# Reshaping a minibinder against a Leptolyngbya protein

The starting design is an 81-residue minibinder that lays two helices against its target, the uncharacterized 14.6 kDa protein in the sodA1 3' region of Leptolyngbya boryana.

Target sequence: MQTLAQMDILVVDDDPDTRDLLRFMLEDEGAIVTVAPNAKEALSLLERELPKLLVSDVAMPEMDGFELIGRVRELPKGETLPAIALTAYAREEDRQAALRSGFNDYLTKPVDPLELIRLVQQYCLAFPPDA

Starting binder: STVRITVRFEGDDPEQLRQAVEWILTIARRFGLDVEVRVEGDTVTIEVRGLSPRQATAIAAYVRIIARELGLEVRVEVRTD

Backbone model:
Amino acid sequence: MQTLAQMDILVVDDDPDTRDLLRFMLEDEGAIVTVAPNAKEALSLLERELPKLLVSDVAMPEMDGFELIGRVRELPKGETLPAIALTAYAREEDRQAALRSGFNDYLTKPVDPLELIRLVQQYCLAFPPDA
Amino acid sequence: STVRITVRFEGDDPEQLRQAVEWILTIARRFGLDVEVRVEGDTVTIEVRGLSPRQATAIAAYVRIIARELGLEVRVEVRTD
Repeated sequence: MQTLAQMDILVVDDDPDTRDLLRFMLEDEGAIVTVAPNAKEALSLLERELPKLLVSDVAMPEMDGFELIGRVRELPKGETLPAIALTAYAREEDRQAALRSGFNDYLTKPVDPLELIRLVQQYCLAFPPDA
Repeated sequence: STVRITVRFEGDDPEQLRQAVEWILTIARRFGLDVEVRVEGDTVTIEVRGLSPRQATAIAAYVRIIARELGLEVRVEVRTD
């Protein structure tokens, strides 16, 4: 049950239901989850301390997820931060756009909880918690 | 103690109703929850039992997300057992 123990994960989504769901699913696996309701708040948090993994919605008002990830990749040590995009679009061109913007992978909405956990585990296991 | 959630999805696209059921069953299976599904025309009723309050919050959130993404009418009723 604790496959993500001690993994700091930042979740960025302007939908409170998505924040509630993702926090619960990840905390159930032992993660330490921080949520942000928009890209500006997320960036403020990221500038203070990088998590082990970023999960971010793409379609957000004002600053979208593509702009957010671009800013993250310019931060010290931000160029290698694992990042997963959440997108409403499942087409190959959408996948390519997310990867070109700097995300490592993506999930389509509505998020499949099993796929979310599996993908998060994949990226967190590549960068295990400090011992 | 435990919580029960009753979900009613309503819509005229049977494929989207079926997809909503599959997603709810997937999360219920993940947590070993007791689930009952009834299909009546354009309406699907799903009852999930044995939830903790935290699970109930997460399931209700997921149900609302599904309904919005698939364009389904939804009613969610939560009852403490």

The binder's first helix rests on target P110, P113 and L114, and shares the nonpolar patch of target L21, F24 and M25 with the second helix. Binder arginines pair with acidic residues around the edges. All structures and binding changes here come from computation rather than laboratory measurement.

## 1. Positions 26, 30, 58 and 61

What happens to target engagement with T to L at position 26, R to F at 30, A to M at 58 and A to R at 61? It is predicted to be far weaker, so the baseline stays.

On the first helix, F30 cannot keep the arginine's salt bridges to target D28 and E29. On the second, M58 trades target F24 for L21 and M25, and R61 pairs with target D20. Lost charge pairing or added bulk could be responsible.

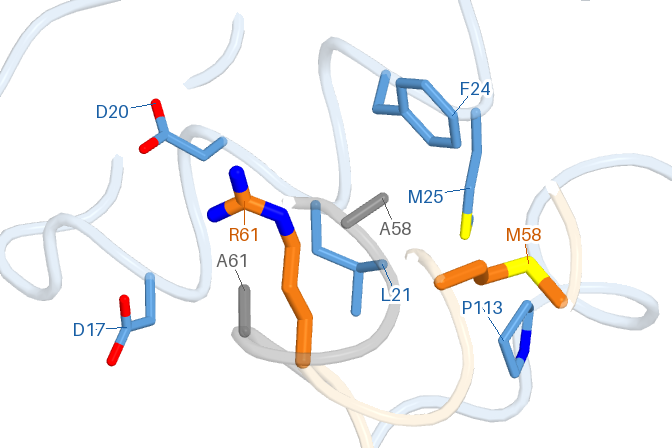
A to M at 58 and A to R at 61 near target D20, L21 and F24, with old side chains gray, new ones orange and target residues blue. Dashes in these pictures mark polar contacts in a single prediction; the discussion ignores those that don't recur across predictions.

## 2. Positions 24, 31 and 59

Suppose we introduce I to L at positions 24 and 59, and F to L at 31. Is binding predicted to drop? Yes, sharply, and the variant is set aside.

Neither isoleucine nor its replacement holds a target contact. The smaller L31 keeps target F24 but loses M25. Altered packing within the binder may also matter.

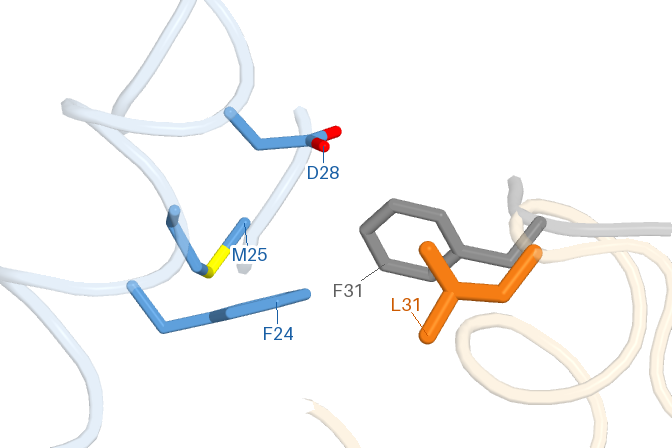
F to L at 31 beside target F24, M25 and D28.

## 3. Positions 31 and 65

Does F to L at position 31, with I to M at 65, sacrifice binding strength? Yes, predicted strength falls steeply, and the baseline stands.

L31 only grazes target F24. On the second helix, M65 keeps target L21 but leaves D17 and T18 for P110 and V111. Neither edit can be blamed alone.

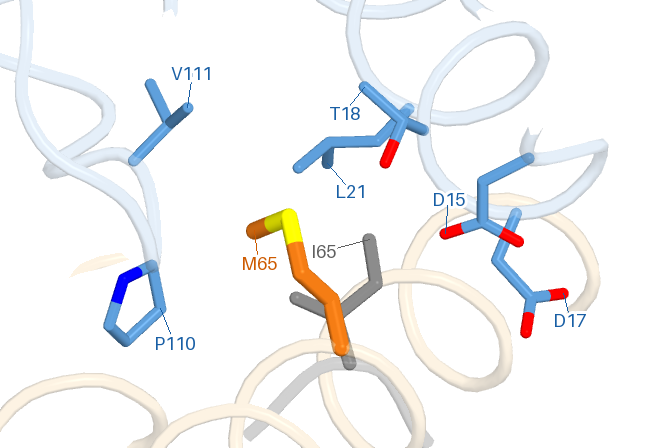
I to M at 65 among target D17, T18, L21, P110 and V111.

## 4. Positions 26, 31, 57, 69 and 79

Is the binder better with T to R at position 26, F to Y at 31, T to K at 57, E to Y at 69 and R to E at 79? Yes, it is predicted to be better, and all five edits carry forward.

Two threonines that hardly reach the target give way to long, positive side chains: R26 forms a salt bridge with target D112, and K57 with target D20. Y31 adds target D28, Y69 stays against target P110, and E79 makes no contact. Matching the acidic surface plausibly helps.

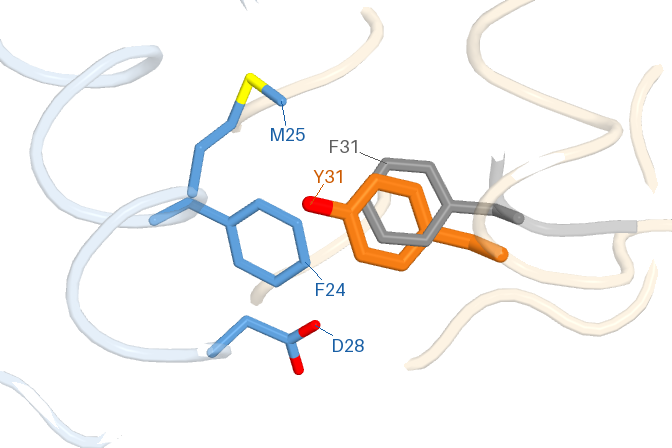
F to Y at 31 beside target F24, M25 and D28.

## 5. Positions 19 and 31

Does a variant with Q to A at position 19 and Y to L at 31 retain less affinity than the baseline? No, it is predicted to hold slightly more, and becomes the baseline.

Position 19, on the first helix, stays clear of the target. L31 keeps only target F24, while binder I66 gains target P110. These contacts do not readily explain the gain, but leucine at 31 is evidently tolerated here.

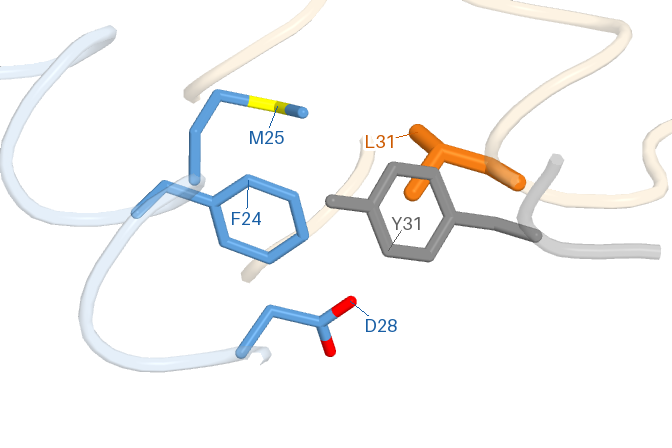
Y to L at 31 beside target F24, M25 and D28.

## 6. Position 19

Imagine changing only A to Y at position 19. How would affinity compare? Modelled affinity is roughly unchanged, so A19 stays.

Neither side chain steadily touches the target, so the ring seems to have little to offer there.

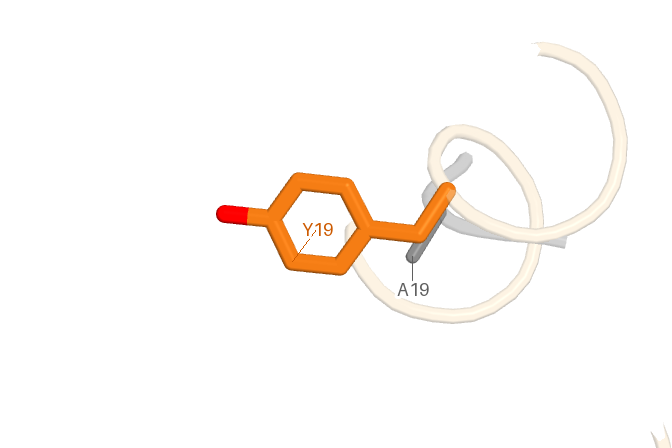
A to Y at 19, with no target residue close enough to draw.

## 7. Positions 19 and 59

What follows for engagement from A to Q at position 19 and I to F at 59? It is predicted to weaken, and neither edit is kept.

Both positions remain out of contact, yet binder W23 loses target D112. The larger F59 might disturb the binder's internal packing, though Q19 could contribute too.

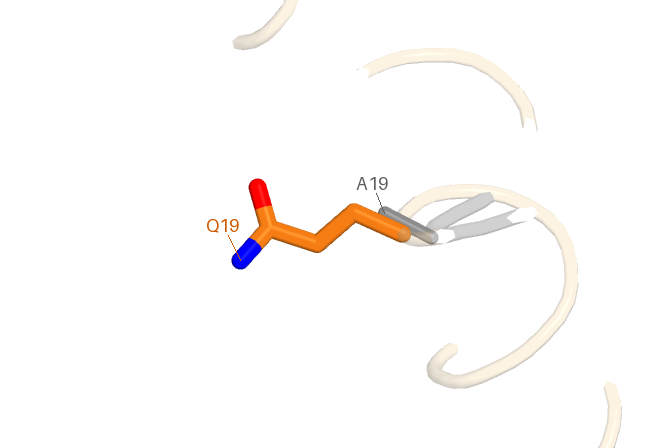
A to Q at 19, with no target residue close enough to draw.

## 8. Positions 23, 27 and 54

Assume W to D at position 23, I to D at 27 and R to V at 54. Is binding expected to drop? Yes, heavily, leaving the baseline in place.

W23 rests against target P110 and D112, and I27 against target M25 and P113. The aspartates keep none of this, probably because short, negative side chains suit neither nonpolar nor acidic neighbors. V54 still meets target F24 but cannot form a salt bridge with E27.

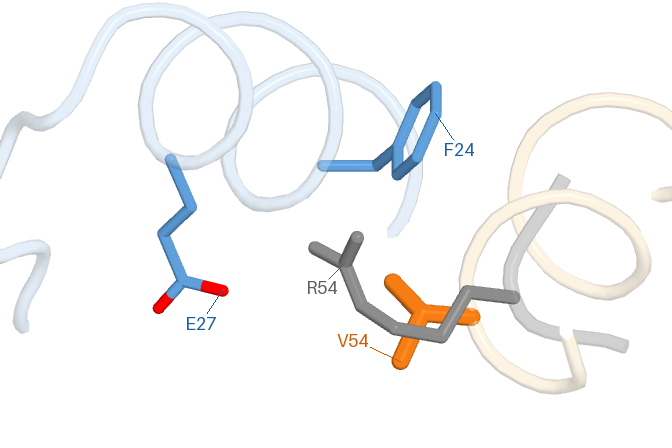
R to V at 54 beside target F24 and E27.

## 9. Positions 30 and 61

Do R to Y at position 30 and A to S at 61 cost binding strength? No, computed strength improves, and both join the baseline.

Y30 replaces a salt bridge to target E29 with a hydrogen bond, keeps target L114 and adds P113 and I117. A ring with a polar tip appears to suit this mixed surface. S61 touches target D17 as alanine does, and its share is unknown.

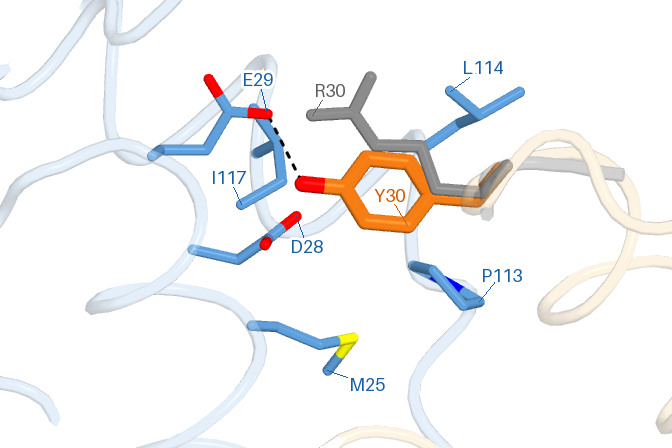
R to Y at 30 among target E29, P113, L114 and I117.

## 10. Positions 19 and 61

Do A to Q at position 19 and S to A at 61 make a better binder? No, the prediction is slightly poorer, so A19 and S61 remain.

Q19 makes no contact and A61 still meets target D17. Elsewhere, binder Y30 exchanges target P113 and I117 for M25, and binder I66 loses target P110, suggesting an indirect effect.

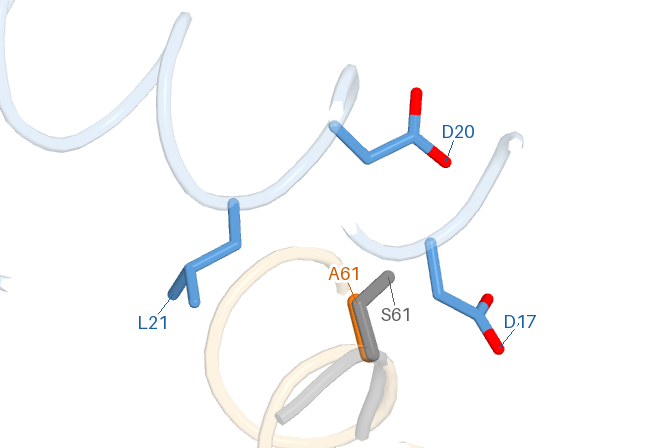
S to A at 61 near target D17, D20 and L21.

## 11. Positions 7, 62 and 80

Is less affinity retained with V to I at position 7, Y to W at 62 and T to E at 80? Yes, far less is predicted, and the baseline holds.

Positions 7 and 80 lie on strands, out of contact. On the second helix, W62 packs against target L21, P110 and V111 but lacks tyrosine's hydrogen bond to the V111 backbone. That loss need not be the main cause.

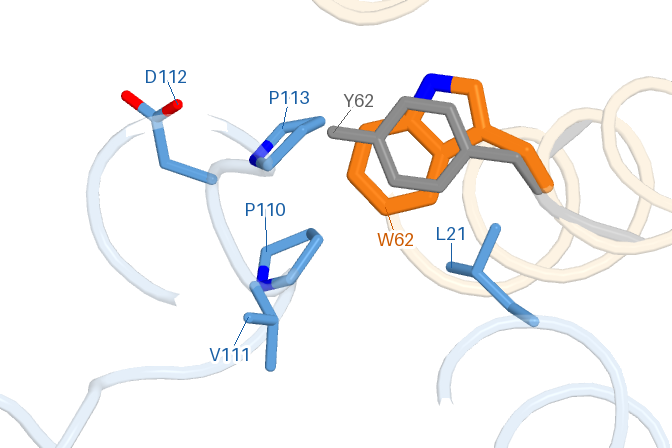
Y to W at 62 near target L21, P110 and V111.

## 12. Positions 23 and 54

Picture the baseline with W to I at position 23 and R to M at 54. Where would its affinity stand? It is predicted to be much lower, so both edits are dropped.

I23 loses target P110 and D112, while neutral M54 keeps target F24 without the salt bridge to E27. As in variant 8, the large ring and the charge vanish together, so either could matter.

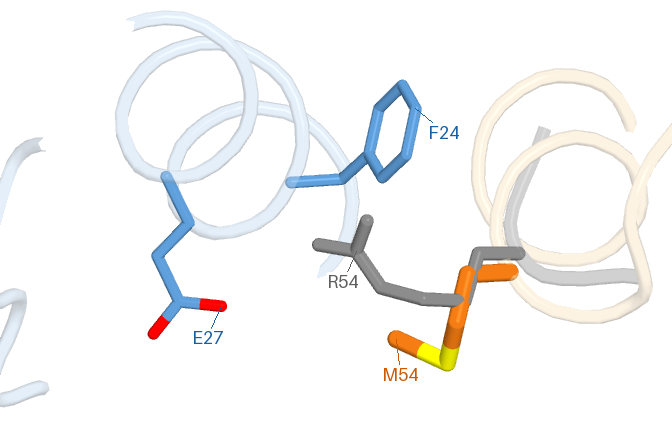
R to M at 54 beside target F24 and E27.

## 13. Positions 29 and 62

How does engagement respond to R to E at position 29 and Y to W at 62? Little change is predicted, and the baseline stays.

Binder position 29 has no lasting contact. W62 again lacks the hydrogen bond, but lies against target L21, V111, D112 and P113, while binder R26 and I27 gain packing. These contacts may compensate.

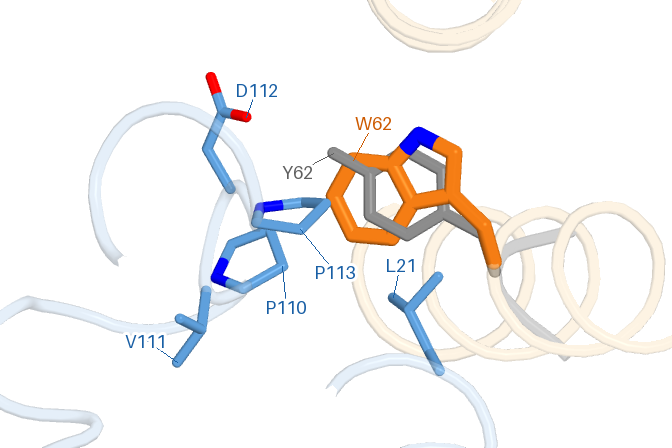
Y to W at 62 near target L21, V111, D112 and P113.

## 14. Positions 48 and 62

Suppose we make V to I at position 48 and Y to W at 62. Is binding predicted to fall? Yes, and neither edit is adopted.

I48 sits on a strand, off the interface. W62 packs as in variant 11, and binder R26 loses its salt bridge to target D112. How tryptophan fares seems to depend on the accompanying edits.

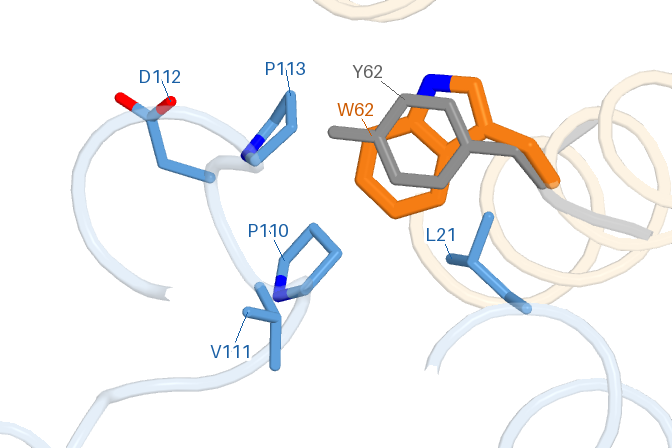
Y to W at 62 near target L21, P110 and V111.

## What the target wants

The best design is variant 9, which includes the edits carried through variants 4 and 5. It is predicted to bind far better than the start, with a confidently modelled interface.

Final binder: STVRITVRFEGDDPEQLRAAVEWILRIARYLGLDVEVRVEGDTVTIEVRGLSPRQAKAIASYVRIIARYLGLEVRVEVETD

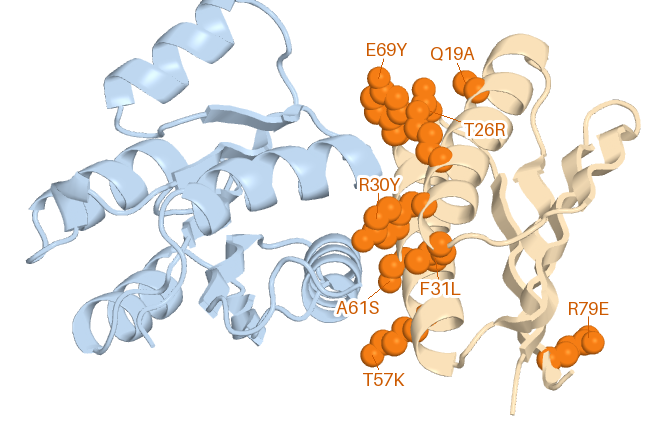
The final complex, with the target pale blue, the binder pale orange and changed side chains as orange spheres.

On the binder's first helix, the predictions favor bulky W23, I27 and Y30 over the target's P110 to I117 stretch, and nonpolar L31 against target F24. On the second, they favor small residues at 58 and 61, Y62 bonded to the target backbone, and packing from I65, I66 and Y69. Around the rim, binder R26, R54, R64 and R68 supply positive partners for target D112, E27, D17 and D15.

The predictions discourage acids at 23 and 27, shrinking W23 while neutralizing R54, and assuming that nonpolar positions off the interface are free to change. Most of these lessons rest on grouped edits, so they apply more firmly to combinations than to single residues.